Interviewer: The target is an acyl carrier protein from the Terrabacteria group: MFDRVRSIIQGYIQRDDLEITLDTDVLSDLGINSLELVELVCAFEMEFDREIPEKDIRQFVTVEDIVRYLEAIEA

The starting design is a 78-residue minibinder: SSSSSDSSDALIYLAVAFSLKLLRELREIGIEDEEEIRSILESVHEIVDELIEQLDKEEFEEALEDLLEEVIEEVKRR

A model of the two together, with the target as the first chain:
Amino acid sequence: MFDRVRSIIQGYIQRDDLEITLDTDVLSDLGINSLELVELVCAFEMEFDREIPEKDIRQFVTVEDIVRYLEAIEA
Amino acid sequence: SSSSSDSSDALIYLAVAFSLKLLRELREIGIEDEEEIRSILESVHEIVDELIEQLDKEEFEEALEDLLEEVIEEVKRR
């Protein structure tokens, strides 16, 4: 799951100088704004063929939070 | 307390939630063109960024709800 999440994030941000780990903060470390985060969420919805409720986005503080969330909905 | 980045992060997540809700509302009224949806979201985010600088959390939430309704009504008039 982490490899899929990391691939999606890296494809979106178009940076290869940033190392993405489970501890990477979505806003602070990736340096993305709210519009970019919306686009990233849409990419996850397309990959997993699921809608992500807006209330659940508030949980995505780190990459680990995203990974654990997506593992739960894919099961 | 010179750094208020925690407050800014909370507002950013509210903006994300608002944007997803707006996107879903646009699809419900029949906007299928992704480029049109993206253009609308980009225009709205210019306003949202300004609001983040001016409003506290409660004021921002109210402003976003008002903005959502205004954008949807504007799109429906077309």

How does it sit?

Designer: Every structure and every gain, loss or tie here is computed, not measured. The binder's first helix supplies most contacts. Its Y13 lies against target L27, L37, I57, R58 and F60, while V16 and L20 cover target V38 and I57, and R24 pairs with target E45. From the second helix, R38 and H45 reach target E39 and S34 respectively.

Interviewer: Binder A10 has no steady contact, V16 touches target S34, L37, V38 and I57, and A17 meets target E54. Tell me if A10E+V16A+A17E compromises binding.

Designer: It doesn't; predicted binding strengthens, and this becomes the parent sequence. Both glutamates form salt bridges with target R58, while A16 keeps only target S34 and L37. Charge pairing and reduced crowding may both help.

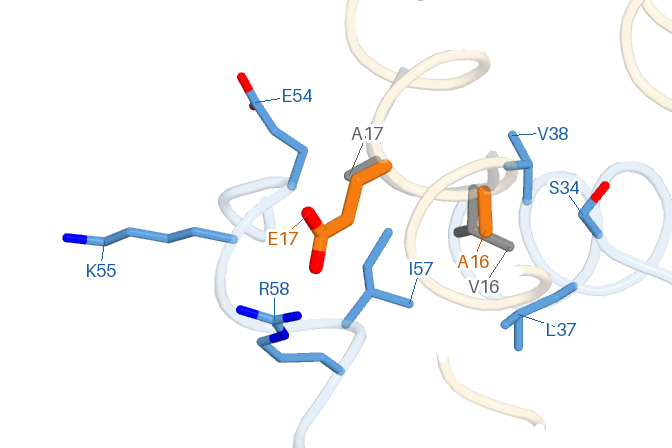
V16A+A17E, old side chains gray and new orange, with target residues including S34, L37 and R58 in blue. These views use one predicted model apiece and draw its polar contacts as dashes; the text counts only contacts that most of the models share.

Interviewer: Binder A16 touches target S34 and L37, R38 pairs with target E39, and H45 contacts target S34 and L35. Tell me whether A16H+R38V+H45E affects binding.

Designer: It seems to: predicted binding weakens. The binder shifts, H16 loses target L37, V38 cannot form the salt bridge, and the new glutamate sits near target E36 and E39. Bulk and repulsion are plausible causes.

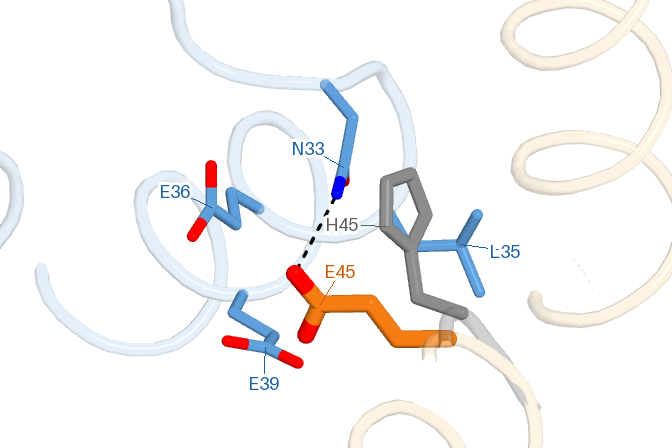
H45E near target N33, L35, E36 and E39, with the old binder overlaid on the new pose.

Interviewer: Binder A15 grazes target S34, E17 pairs with target R58, and L20 covers target V38, E54 and I57. If the parent sequence acquires A15E+E17D+L20P, which way does binding move?

Designer: Sharply downward, the prediction says. In a shifted pose, E15 meets target N33 and D17 retains the salt bridge, but P20 loses target I57. Proline probably distorts the helix.

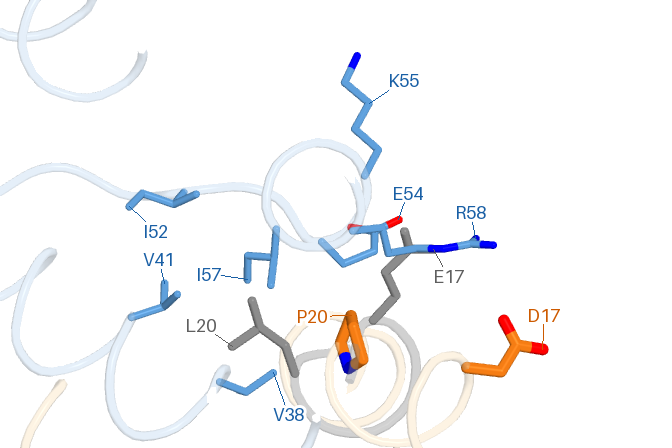
L20P+E17D beside target V38, E54, I57 and R58.

Interviewer: Binder D9 rests on target L27, R38 pairs with target E39, and H45 hydrogen-bonds to target S34. Does D9I+R38K+H45Q weaken binding?

Designer: No, predicted binding looks unaffected, and the parent sequence stays. I9 and K38 make only glancing contacts, while Q45 adds a hydrogen bond to the backbone of target L35. Gains and losses may cancel.

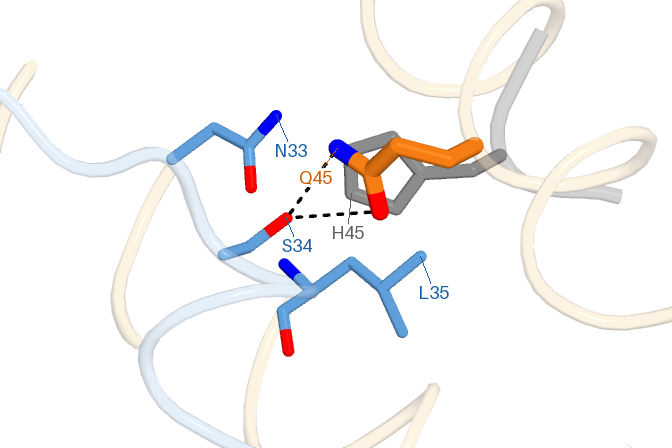
H45Q beside target N33, S34 and L35.

Interviewer: Binder S19 grazes target V38, and H45 contacts target S34 and L35. Tell me if S19L+H45Q compromises binding.

Designer: It doesn't; modelled binding improves, and both mutations carry forward. L19 lies against target S34 and L35, and Q45 against the latter. Since H45Q also appears in a neutral trial, leucine's nonpolar surface is the likelier contributor, though it isn't tested alone.

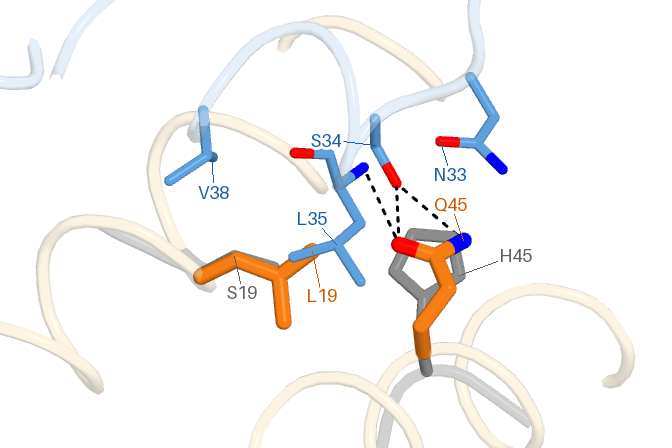
S19L+H45Q beside target N33, S34, L35 and V38.

Interviewer: Binder I12 touches target L27 and S34, and K21 touches target E54. Tell me whether I12T+K21S affects binding.

Designer: It doesn't appear to in the prediction, so neither is kept here. T12 preserves both contacts, and S21 only brushes target E54. Threonine's similar branched shape may let it replace isoleucine.

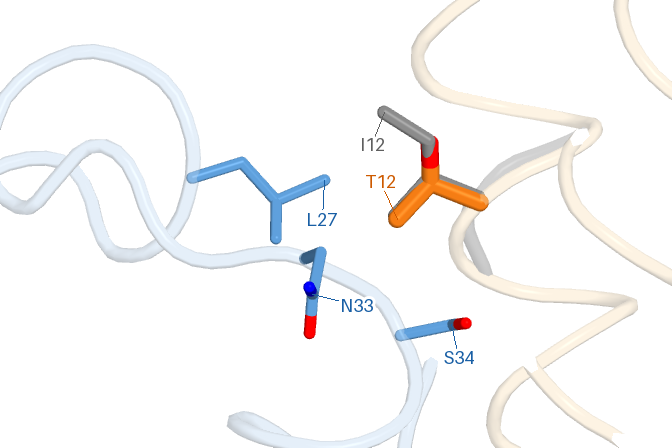
I12T beside target L27, N33 and S34.

Interviewer: Binder E36, E58 and L68 have no steady target contact. Where would E36R+E58P+L68M move binding?

Designer: Probably nowhere; the prediction stays flat and the parent sequence stands. The replacements don't engage the target either, which likely explains it.

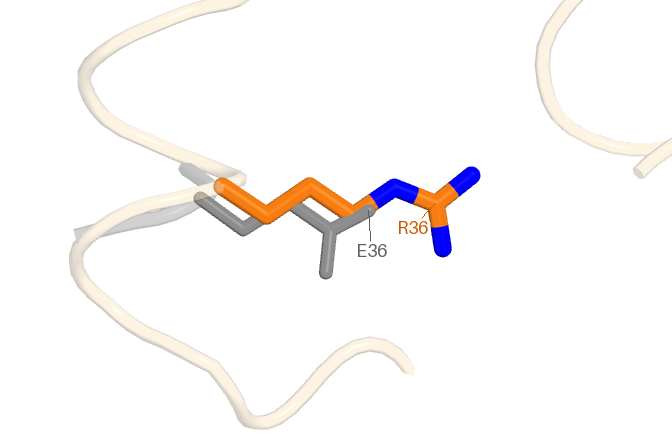
E36R, with no target residue close enough to draw.

Interviewer: Binder I12 touches target L27 and S34, A16 meets target S34 and L37, and L20 covers target V38, E54 and I57. Does I12V+A16M+L20M weaken binding?

Designer: Yes, it is predicted to. V12 keeps its contacts, M16 adds target V38 and I57, and M20 trades target E54 for V41. But binder Y13 loses target I57, and R24 loses target E51. Extra bulk may displace more useful contacts.

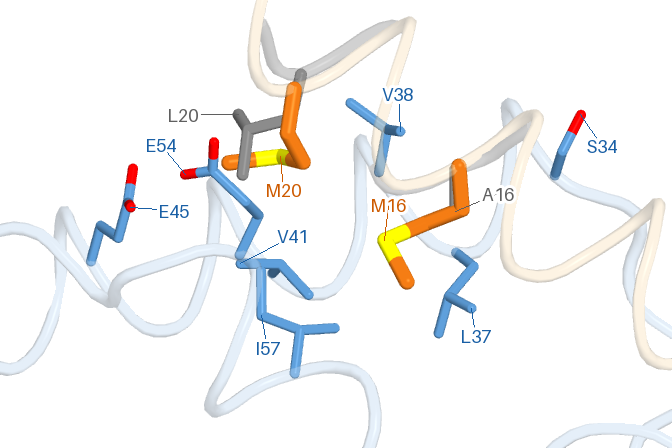
A16M+L20M among target L37, V38, V41 and I57.

Interviewer: Binder A16 still meets target S34 and L37, E17 pairs with target R58, and Q45 touches target L35. Tell me if A16V+E17D+Q45H compromises binding.

Designer: Yes, computed binding suffers. V16 regains target V38 and I57, and H45 bonds to target S34. The shorter D17 loses its salt bridge and sits near the negative target E54, which may outweigh those additions.

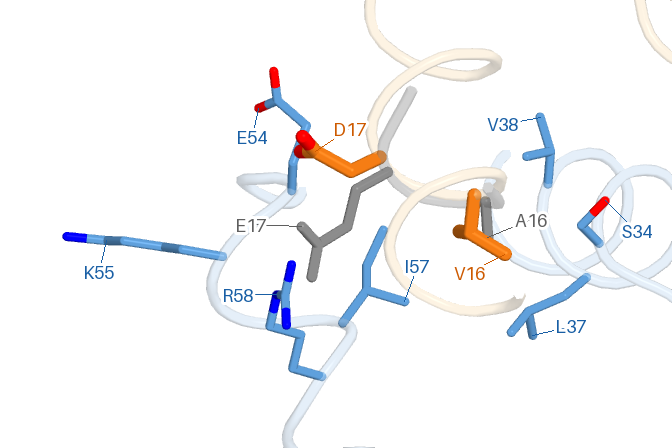
A16V+E17D near target V38, E54, I57 and R58.

Interviewer: Binder S2, in a loop, has no steady contact, L14 grazes target R58, and L23 grazes target V38 and C42. Tell me whether S2P+L14M+L23K affects binding.

Designer: It seems to: predicted binding improves, giving a new parent sequence. K23 settles against target C42, while P2 and M14 gain no contacts. A positive charge may suit this acidic target, but the contacts don't clearly explain the gain.

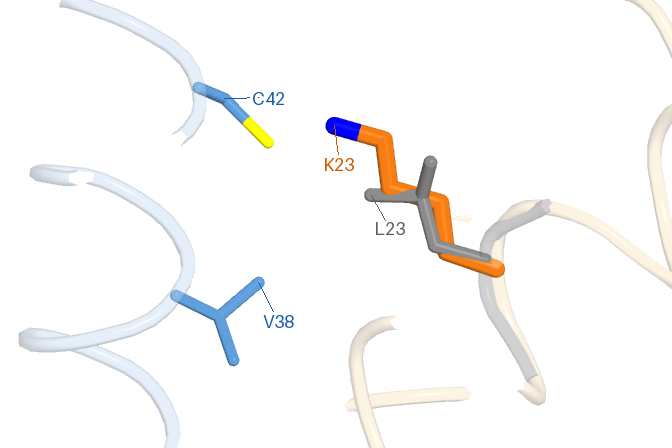
L23K beside target V38 and C42.

Interviewer: Binder S5 has no steady contact, K21 touches target E54, and D49 brushes target S34. Which way would S5A+K21S+D49S move binding?

Designer: Upward, by the prediction, and all three carry forward. S21 still touches target E54, while A5 and S49 have no steady partners. Elsewhere, hydrogen bonds appear from binder I12's backbone to target S34, and from Q45 to target L35's backbone. The benefit may be indirect.

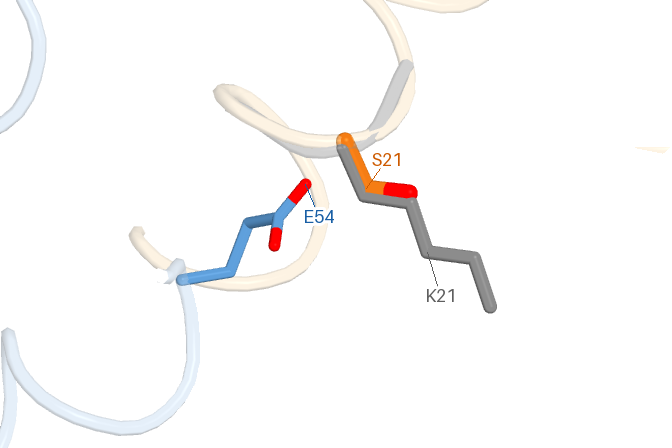
K21S beside target E54.

Interviewer: Binder E17 pairs with target R58. R24 now pairs with target E45, E51 and E54 and bonds to target I52's backbone. Does E17W+R24M weaken binding?

Designer: Yes, predicted binding falls steeply. W17 touches only target E54, and M24 has no steady contact. Neither can form salt bridges, which probably explains the drop.

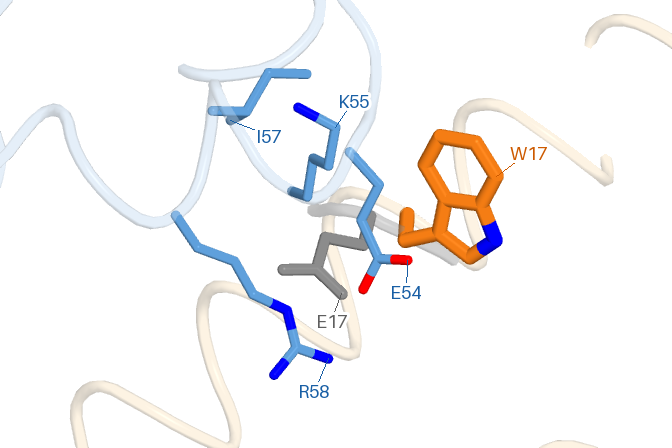
E17W near target E54, K55, I57 and R58.

Interviewer: Binder S8 and S43 lack steady contacts, and I12 touches target L27 and S34. Tell me if S8K+I12T+S43G compromises binding.

Designer: No, modelled binding is intact, and the parent sequence stays. K8 and G43 remain off the interface. T12 preserves the packing and the backbone hydrogen bond, again suggesting that threonine suffices.

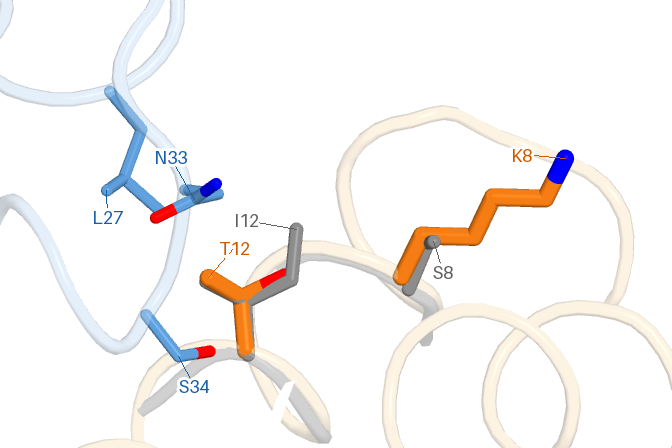
I12T+S8K with target L27, N33 and S34.

Interviewer: Binder Y13 nestles among target L27, L37, I57, R58 and F60, bonding to the F60 backbone, while L20 covers target V38, E54 and I57. Tell me whether Y13A+L20K affects binding.

Designer: It seems to: predicted binding weakens greatly, and the binder sits differently. A13 merely brushes target S34, and K20 pairs with target E54 but loses I57. Removing the ring and charging a nonpolar position probably dismantles the hydrophobic centre.

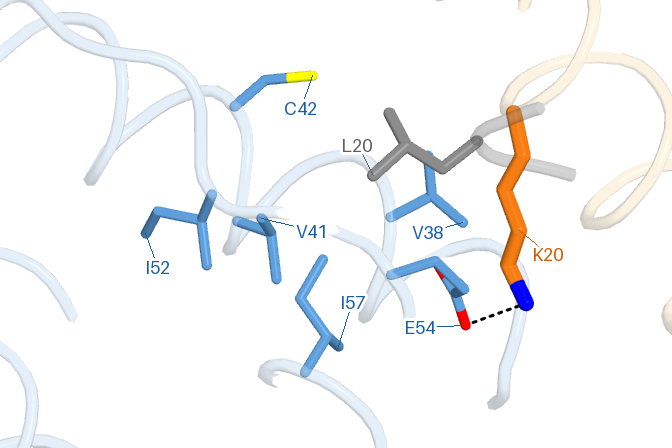
L20K near target V38, V41, E54 and I57.

Interviewer: Binder A16 meets target S34 and L37, and E17 contacts target E54, K55 and R58. Where would A16R+E17P take binding?

Designer: Far downward, in the prediction. No reliable pose emerges, so the new contacts are unknown. Arginine may be too large here, and proline may break the helix.

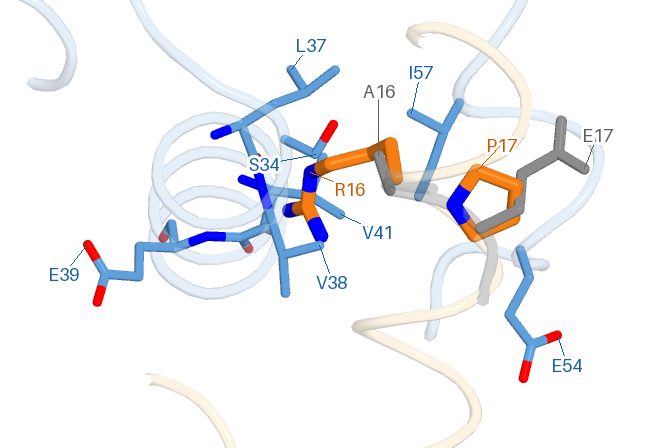
A16R+E17P overlaid on the earlier pose, near target S34, L37, V38 and I57.

Interviewer: Binder A16 has those same contacts, L20 covers target V38, E54 and I57, and K23 touches target C42. Does A16V+L20V+K23V weaken binding?

Designer: Yes, the computed loss is large. V16 adds target V38 and I57, V20 keeps leucine's partners, and V23 loses target C42. Binder D9 and I12 lose target L27 and S34 respectively. Valine's branching suits helices poorly and may alter how this one sits.

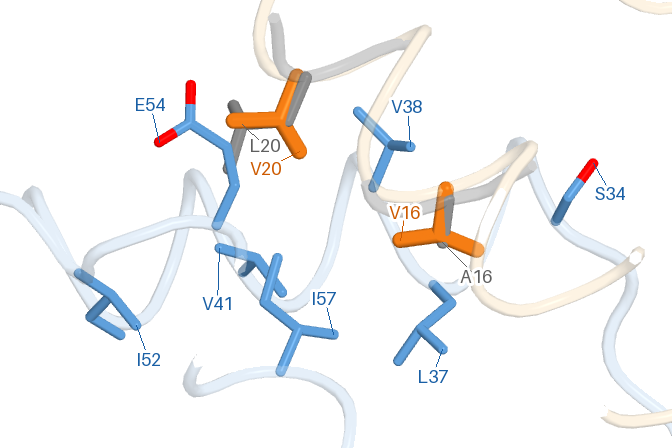
A16V+L20V among target S34, L37, V38 and I57.

Interviewer: Binder E17 pairs with target R58, L41 touches target L35, and Q45 contacts target N33 and L35. Tell me if E17K+L41V+Q45T compromises binding.

Designer: Yes, predicted binding is severely compromised. K17 pairs with target E54 but faces the positive R58. The binder shifts, bringing V41 to target C42 and T45 to target E39. Repulsion and shorter side chains around target L35 could both contribute.

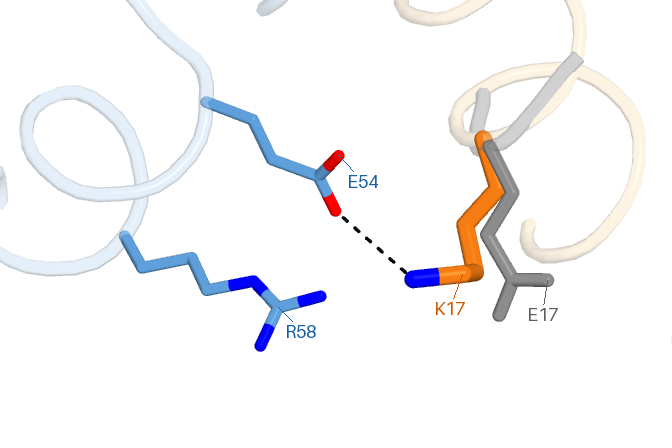
E17K near target E54 and R58, with the old binder overlaid on the new pose.

Interviewer: Binder S8, L11 and E46 make no steady target contact. Tell me whether S8K+L11K+E46A affects binding.

Designer: No change is predicted, and the parent sequence stays. The replacements also miss the target, so charge probably matters little there.

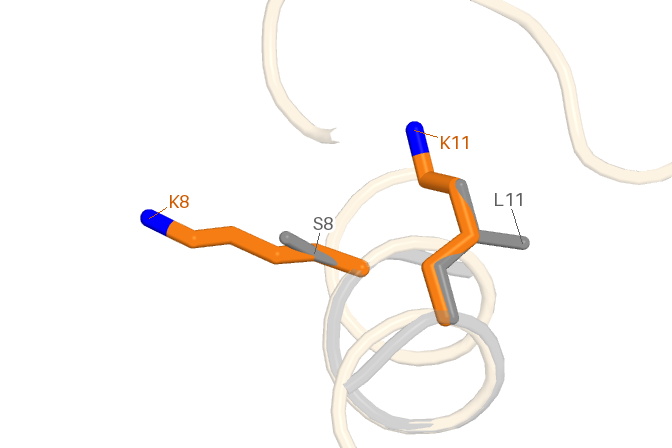
S8K+L11K, with no target residue close enough to draw.

Interviewer: Binder A15 and R38 graze target S34 and E39 respectively, while R24 bridges target E45, E51 and E54. Which way would A15Q+R24F+R38N move binding?

Designer: Steeply downward, as modelled. Q15 hydrogen-bonds to target S34, but N38 has no steady contact and F24 only skims target E51. As with R24M, losing the salt bridges is the likeliest cause.

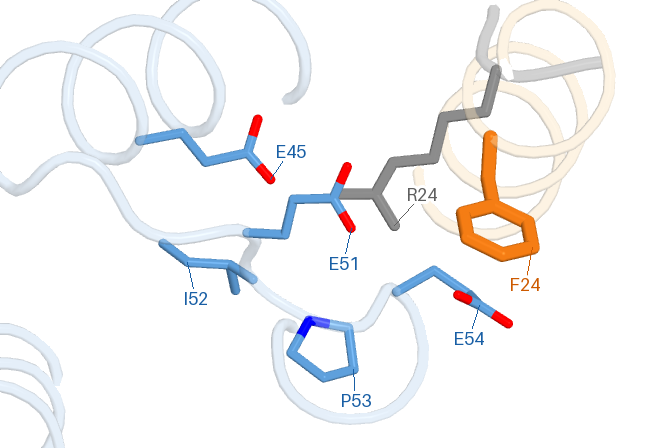
R24F near target E45, E51, I52 and E54.

Interviewer: Which design comes out best overall?

Designer: The one carrying S2P+S5A+A10E+L14M+V16A+A17E+S19L+K21S+L23K+H45Q+D49S, predicted to bind far better than the start, with a confidently modelled interface: SPSSADSSDELIYMAAEFLLSLKRELREIGIEDEEEIRSILESVQEIVSELIEQLDKEEFEEALEDLLEEVIEEVKRR

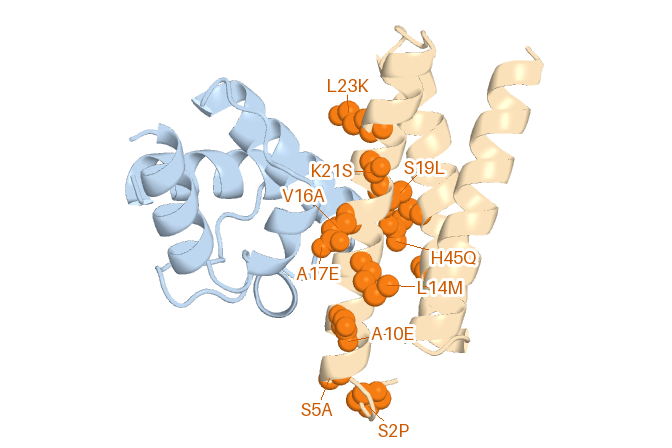
The final complex, target pale blue and binder pale orange, with side chains that differ from the start as orange spheres.

Interviewer: What does this target want from a binder?

Designer: The mutations come in groups, so individual roles are inferred. The predictions favor a helix with a nonpolar centre: tyrosine at 13 reaching target L27, L37 and F60, a small alanine at 16, and leucine at 20 over target V38 and I57. Binder L19, L41 and Q45 surround target L35, and position 12 accepts isoleucine or threonine.

Around that centre, they favor matched charges: glutamate at 17 for target R58, and arginine at 24 for target E45, E51 and E54, with lysine at 23 against target C42. They disfavor larger residues at 16, a shortened or reversed charge at 17, proline at 17 or 20, and losing binder Y13 or R24. Added contacts do not reliably help when they come at the expense of these.